A glutamate sits among the mostly hydrophobic side chains on one helix of this integrase from Gammaproteobacteria. Beside that helix runs a strand with an open edge, so a binder has a charge, a greasy surface and a stretch of backbone to work with.

The target sequence, which may be a single domain of the protein: MVSLSVNITNAAVISALIRAETLIMFLSAKGVQVKSVSLRHAQPVIRIARHAWCDEIKKQGRARFDHTGNDRFGRFRQGVYLDESGCRVVWSESIH

The starting design, a 63-residue minibinder: MSKESIEIYKEAAKNFLQRVHAKIKDVPATIDVYYDEKEDAVVGDMRTLDGEHLLTVIYYGKN

The two are predicted to dock like this:
Amino acid sequence: MVSLSVNITNAAVISALIRAETLIMFLSAKGVQVKSVSLRHAQPVIRIARHAWCDEIKKQGRARFDHTGNDRFGRFRQGVYLDESGCRVVWSESIH
Amino acid sequence: MSKESIEIYKEAAKNFLQRVHAKIKDVPATIDVYYDEKEDAVVGDMRTLDGEHLLTVIYYGKN
């Protein structure tokens, strides 16, 4: 086992990565394309491509929306799902 | 971000991408880890051998 020098900040980052990995495996099993994982203040944000899973989250009332913007096809927003692990799953979708 | 933190996060990014690659991607891949001074972030970028994007991991500094 390779062990890195760990302090309290590094332990939080490592824990966050493990939780993100678990969620990535779940999303992959659903056929969801994961594009990136980013960490700011040890909170993982998992960016995915729009997928039917996102629509299920919205149908269940578990999605929030923030950020709005425009592209060449109109306005879009960022959907956000906060998982029980503390990871955020985000996707972009058009607004109509 | 300190030089010591940068090296720690580079290793963490590499290890993370290697684990994900082993679990959900069964194609040959390259992993490139680097520090992006503009964003104050350590970036790990995993691609297929012909350059197609697979997964990016980003560790932002505290600011």
């Amino acid at each position: 086992m390779v062990s890195l020098s760990v302090n309290i900040t590094n332990a939080a980052v490592i824990s966050a990565l493990i939780r993100a990995e678990t969620l990535i495996m779940f999303l992959s099993a659903k056929g969801v394309q994961v594009k990136s994982v980013s960490l700011r203040h040890a909170q993982p944000v998992i960016r995915i491509a729009r997928h039917a899973w996102c629509d299920e989250i919205k149908k269940q009332g578990r999605a929030r929306f923030d950020h709005t913007g425009n592209d060449r096809f109109g306005r879009f927003r960022q959907g956000v799902y906060l998982d029980e692990s503390g990871c955020r799953v985000v996707w972009s979708e058009s607004i109509h | 971000m300190s030089k010591e933190s940068i090296e720690i996060y580079k290793e963490a990014a590499k290890n993370f991408l290697q684990r994900v690659h082993a679990k959900i991607k069964d194609v040959p891949a390259t992993i490139d880890v680097y520090y992006d001074e503009k964003e104050d972030a350590v970036v790990g970028d995993m691609r297929t051998l012909d350059g197609e994007h697979l997964l990016t991991v980003i560790y932002y500094g505290k600011n």

All structures and outcomes here come from a structural model, so they are plausible predictions that no experiment has checked.

The glutamate is the target's E21. From the binder's first helix, R19 and K23 form salt bridges with it, and F16 rests against it. The binder's third strand lines up with the target's strand, where T56, T58's predecessor I58, and Y60 of the binder make backbone hydrogen bonds with the stretch from target K35 to L39. Each round tests one mutation on the running best, which at first is the starting design.

Round 1 tries I58M. The binder's I58 hydrogen-bonds through its backbone to target V37 and L39, and it leans on target S38. Predicted binding is about the same, so the starting design stays. Methionine keeps the hydrogen bonds and gives up the S38 contact, which suggests that this contact is worth little.

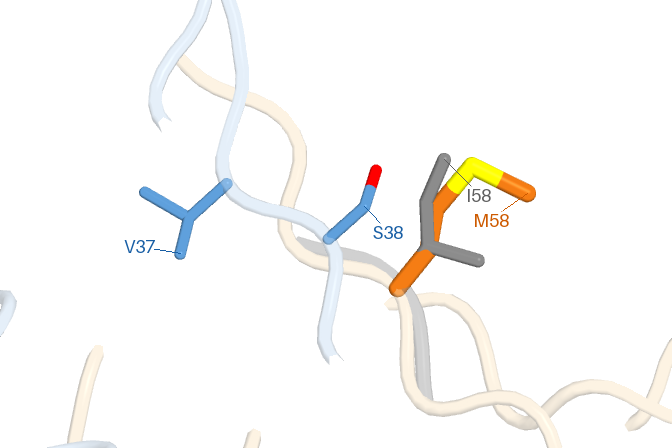
I58M beside target V37 and S38, with the old side chain in gray, the new one in orange and the target's residues in blue. Here and below, any dashes link polar atoms that lie close in one sampled model; the text counts only contacts that most of the models share.

Round 2 replaces the same isoleucine, still lying against target S38, with threonine. I58T is predicted to stabilize the complex and joins the running best. Threonine also keeps the backbone bonds and drops the S38 contact, so the contacts don't explain why it fares better than methionine. It is generally comfortable in strands, but so is the isoleucine it replaces.

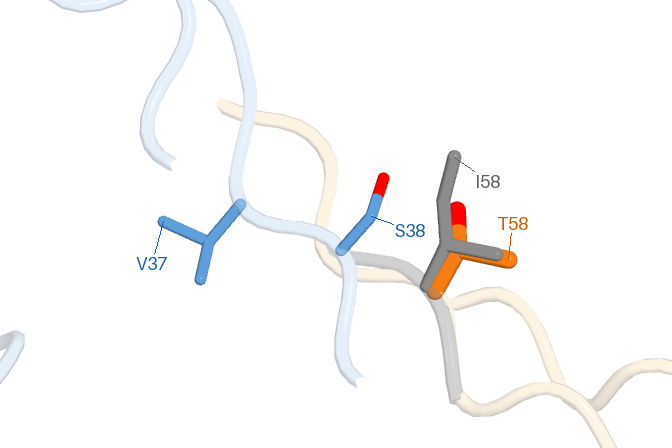
I58T, shown with target V37 and S38.

Round 3 moves to the binder's first helix with A12L, where the alanine only grazes target L17. Predicted binding is stronger, and the mutation is carried forward. The leucine settles against target I14, although binder Y59 loses its contact with target L17. A longer hydrophobic side chain probably covers a part of the target's helix that a lone methyl group cannot reach.

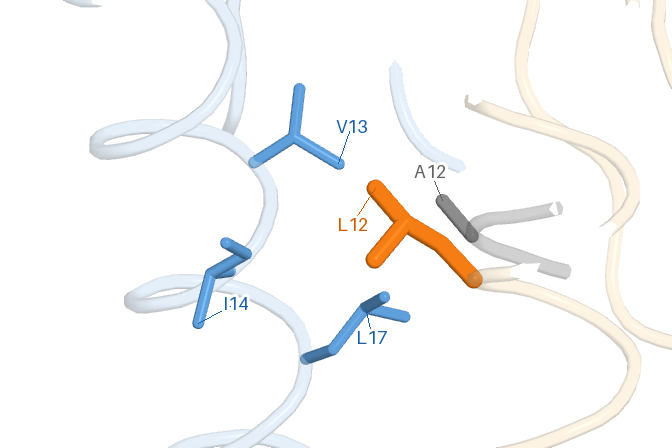
A12L with target V13, I14 and L17.

In round 4 the mutation is Y60Q. The binder's tyrosine makes a backbone hydrogen bond with target L39 and lies against target R40. The change is predicted to destabilize the complex, so Y60 stays. Glutamine preserves the hydrogen bond but loses R40. An aromatic ring offers a broad face for an arginine to rest on, and a slim, flexible amide is likely a poor substitute.

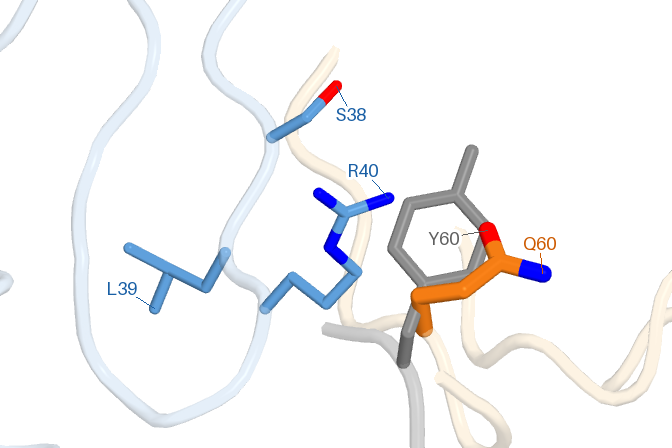
Y60Q alongside target S38, L39 and R40.

Round 5 tests F16A in the binder's first helix. The phenylalanine touches L17, E21 and I24 on the target's helix and V37 on its strand. Predicted binding is far weaker, and the mutation is dropped. The model can no longer place the binder with any certainty, so there are no new contacts to trust. Removing the ring presumably leaves a hollow where the target's helix and strand meet.

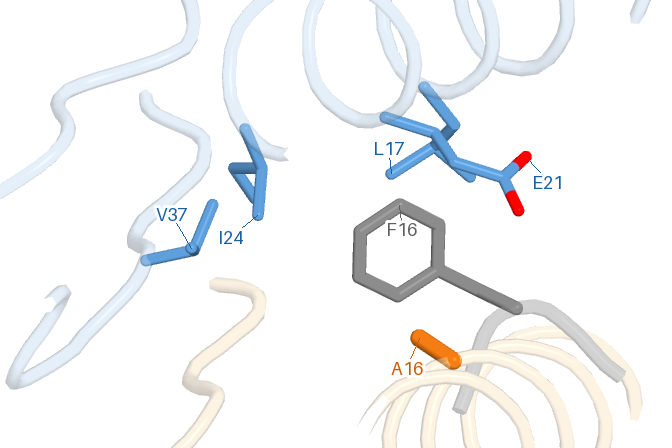
F16A among target L17, E21, I24 and V37.

Round 6 brings Y59K to the binder's third strand, where the tyrosine contacts target V13 and L39. This mutation is predicted to stabilize the complex, and the running best now carries A12L, I58T and Y59K. Lysine touches the same target residues, plausibly through the hydrocarbon part of its side chain. Elsewhere, binder I8 comes to rest on target N10, while binder Y9 loses a hydrogen bond to it. A small resettling of the helix may contribute, but the contacts give no clear cause.

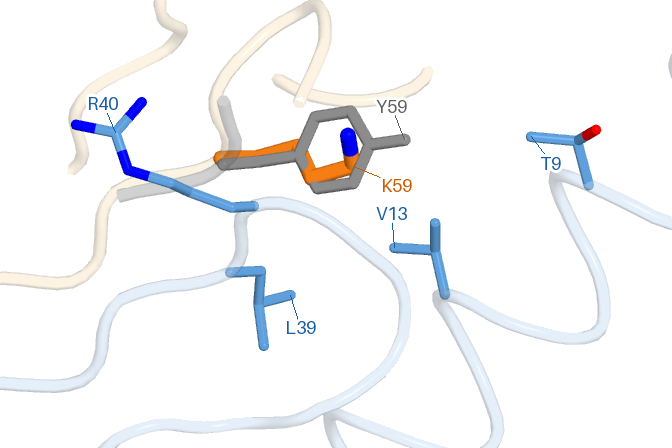
Y59K with target T9, V13, L39 and R40.

Round 7 tries F16D. In the running best, the binder's ring lies against target L17, E21 and V37. Aspartate is predicted to destabilize the complex severely, and F16 is retained. No reliable bound arrangement emerges for this variant. The likely trouble is both size and charge: the hydrophobic bulk is gone, and a carboxylate would sit among nonpolar side chains, close to the negative charge of target E21.

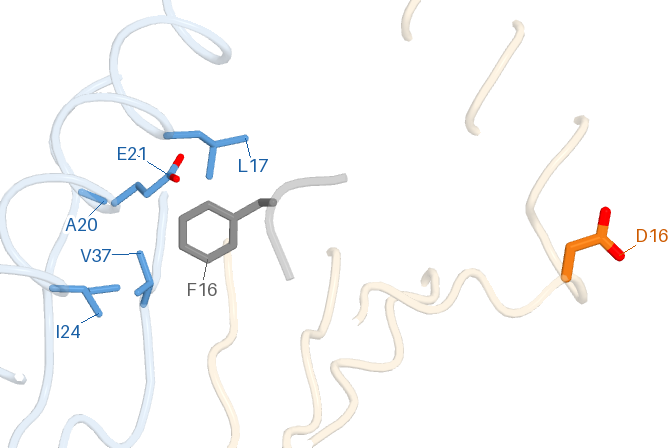
F16D, with the variant laid onto the earlier design's pose, near target L17, A20, E21, I24 and V37.

Round 8 makes I24A in the binder, whose own I24 sits on the first helix and touches target M25 and S28. Predicted binding hardly changes, and the running best stands. Alanine keeps only a faint contact with M25. Since that loss of packing carries no evident cost, this part of the interface probably contributes little.

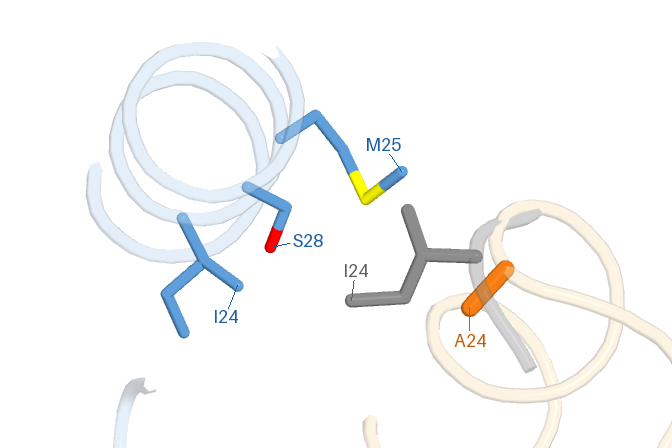
The binder's I24A facing the target's I24, M25 and S28.

In round 9, V57L lengthens a side chain on the binder's third strand that just brushes target L17 and V37. The predicted stability of the complex is about the same, so valine stays. Leucine does make fuller contact with both residues. Perhaps the extra packing is offset by giving up valine's preference for strands, but in any case closer contact does not guarantee a better design.

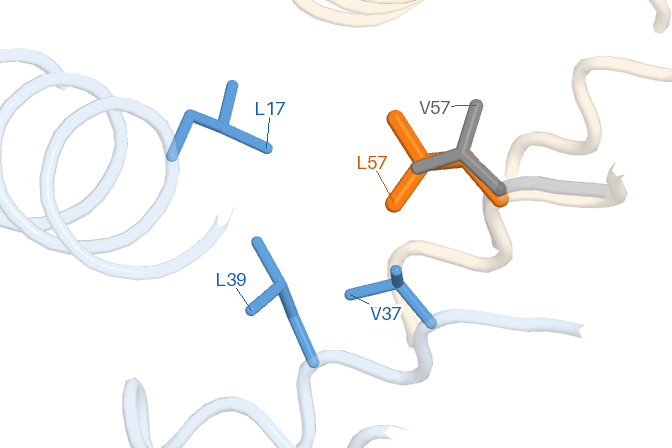
V57L near target L17, V37 and L39.

Round 10 tests T58L, at the binder threonine whose backbone pairs with target V37 and L39. There is no clear change in predicted binding, and T58 remains. Leucine makes the same hydrogen bonds, as has every residue tried here. Because a hydrophobic side chain does about as well as threonine, the earlier gain is hard to attribute simply to polarity or small size.

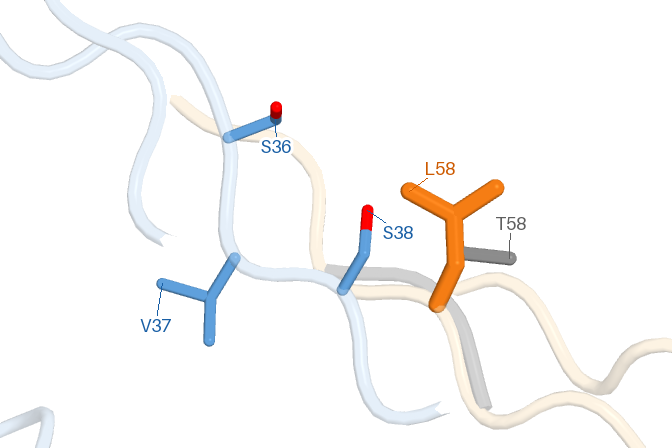
T58L across from target S36, V37 and S38.

Round 11 introduces L55Q, toward the start of the binder's third strand, where the leucine nestles against target V34 and S36. Predicted binding is weaker, so the leucine is kept. Glutamine makes only glancing contact with the target's I24, V34 and K35. The two side chains are similar in size, which points to chemistry as the likely cause: an amide gives up favorable contact with water when it sits on a nonpolar patch.

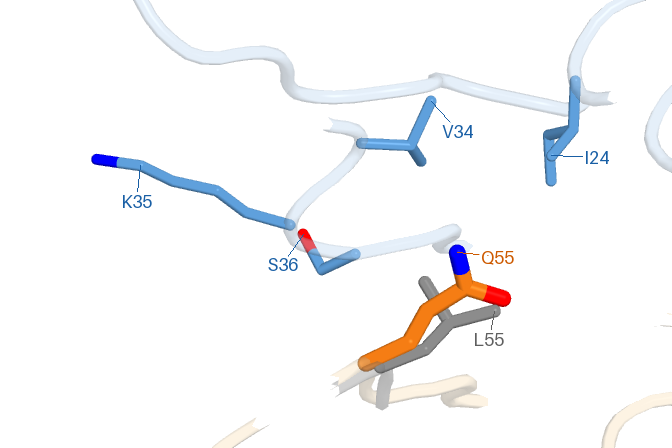
L55Q with the target's I24, V34, K35 and S36.

Round 12 is S5A, early in the binder's first helix, at a serine with no consistent contact with the target. The complex is predicted to be about as stable as before, and the mutation is not adopted. Alanine doesn't engage the target either. It usually suits a helix better than serine does, but any such benefit fails to show here.

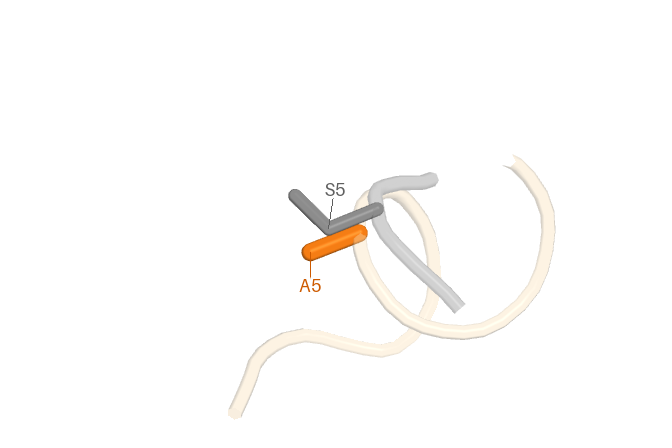
S5A on the binder, with no target residue close enough to be drawn.

Round 13 turns to a binder loop with H53R. The histidine rests against target K35. Predicted binding stays roughly level, leaving the running best as it is. Arginine finds no lasting partner on the target, possibly because its positive charge keeps it away from the lysine. The histidine's contact appears to be dispensable.

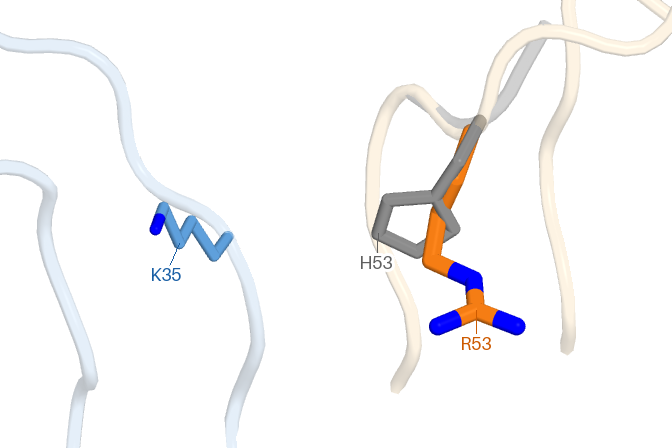
H53R next to target K35.

In round 14, N63D changes the binder's C-terminal residue, which has a backbone hydrogen bond to target H41. The effect on predicted binding is negligible, and N63 stays. Aspartate keeps that bond, while binder I8 loses touch with target N10. A bond that runs through backbone can plausibly survive a swap between two side chains of such similar shape.

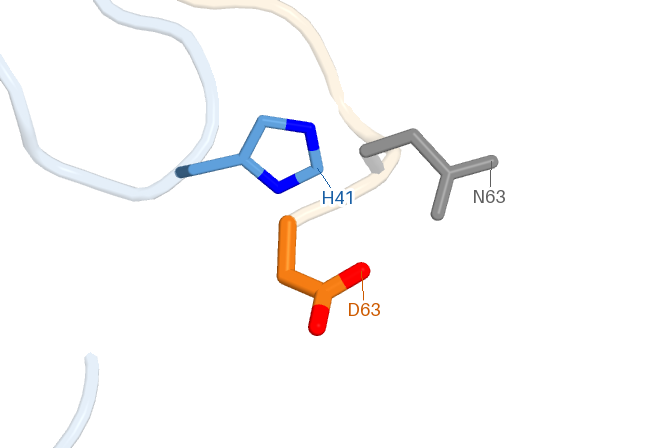
N63D near target H41, with the old binder laid onto the new pose.

Round 15 tries F16I, replacing the binder ring that contacts target L17, E21 and V37. The mutation is predicted to destabilize the complex and is set aside, though the penalty is smaller than with alanine or aspartate. Isoleucine still touches L17 and E21 but no longer reaches V37.

Contacts also change along the helix. At one end, binder S5 and Y9 gain hydrogen bonds to target N10 as binder I8 leaves it, and binder L12 picks up target L17. At the other, binder K23 loses its salt bridge with target E21, and binder I24 parts from target M25. A smaller hydrophobic residue seems to fill the site only partly, letting the helix shift.

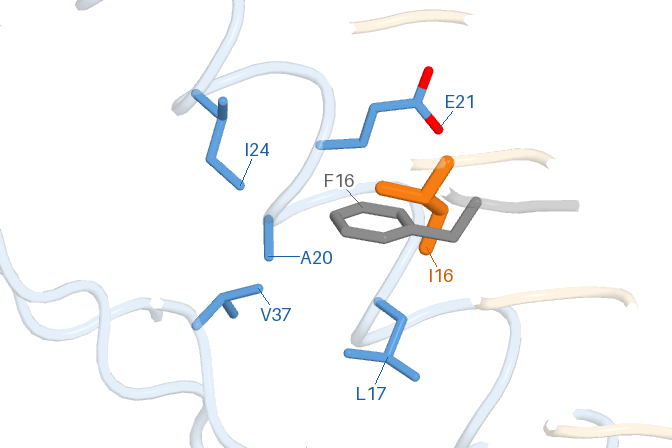
F16I among target L17, A20, E21, I24 and V37.

Round 16 tests K25Y, at a binder loop lysine that makes no regular contact with the target. Predicted binding is neither clearly stronger nor weaker, so the lysine remains. The tyrosine skims target V34, and the binder's I24 gains a contact with the target's I24. These additions are probably too marginal to matter.

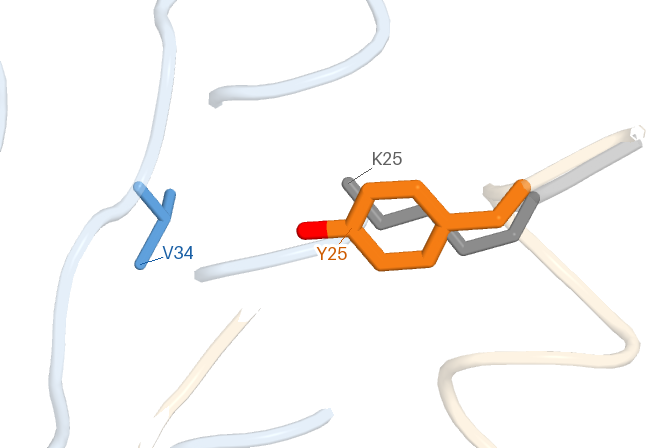
K25Y beside target V34.

Round 17 makes I24V, trimming a carbon from the binder isoleucine that touches target M25 and S28. The predicted stability of the complex is essentially unchanged, and isoleucine is kept. Valine holds both contacts. Together with the alanine result, this suggests a position that is fairly indifferent to side-chain size over the range tried.

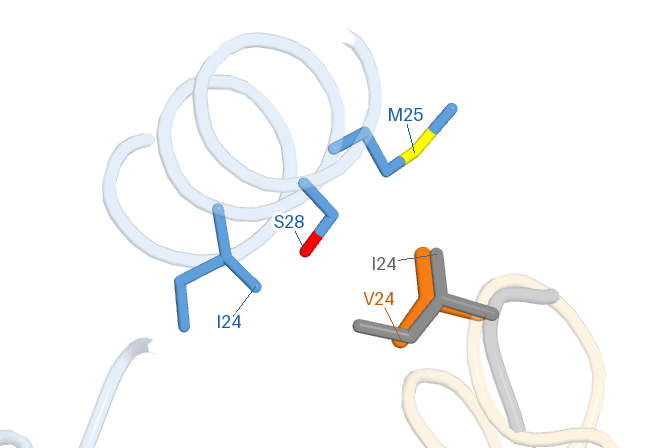
The binder's I24V with the target's I24, M25 and S28.

The best design overall carries A12L, I58T and Y59K, and its predicted binding is far stronger than that of the starting design. The model is confident about its interface.

Its sequence: MSKESIEIYKELAKNFLQRVHAKIKDVPATIDVYYDEKEDAVVGDMRTLDGEHLLTVTKYGKN

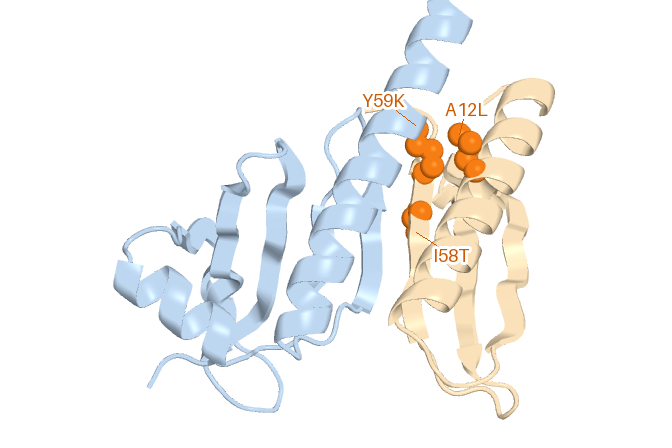
The whole final complex, with the target in pale blue, the binder in pale orange and the side chains changed by A12L, I58T and Y59K as orange spheres.

Against this target, the predictions favor a binder that lays a helix along the target's helix and pairs a strand with the target's strand. The most sensitive position tested is binder 16, where a phenylalanine ring spans target L17, E21 and V37. Leucine is preferred over alanine at binder 12, where it meets target V13 and I14. Binder R19 and K23 supply positive partners for target E21, although no round tests how much they matter.

Along the binder's strand, positions 56, 58 and 60 provide the backbone hydrogen bonds to target K35, V37 and L39. The predictions favor a hydrophobic leucine at binder 55, against target V34 and S36, and an aromatic tyrosine at binder 60, against target R40. Between them, threonine does better than isoleucine at 58, with leucine about as good, and lysine does better than tyrosine at 59, for reasons the contacts leave open.

The changes to avoid, by these predictions, are a smaller or negatively charged side chain at binder 16 and glutamine in place of the packing residues at 55 and 60. Binder positions 5, 24, 25, 53, 57 and 63 tolerate the substitutions tried, with no clear gain in predicted binding.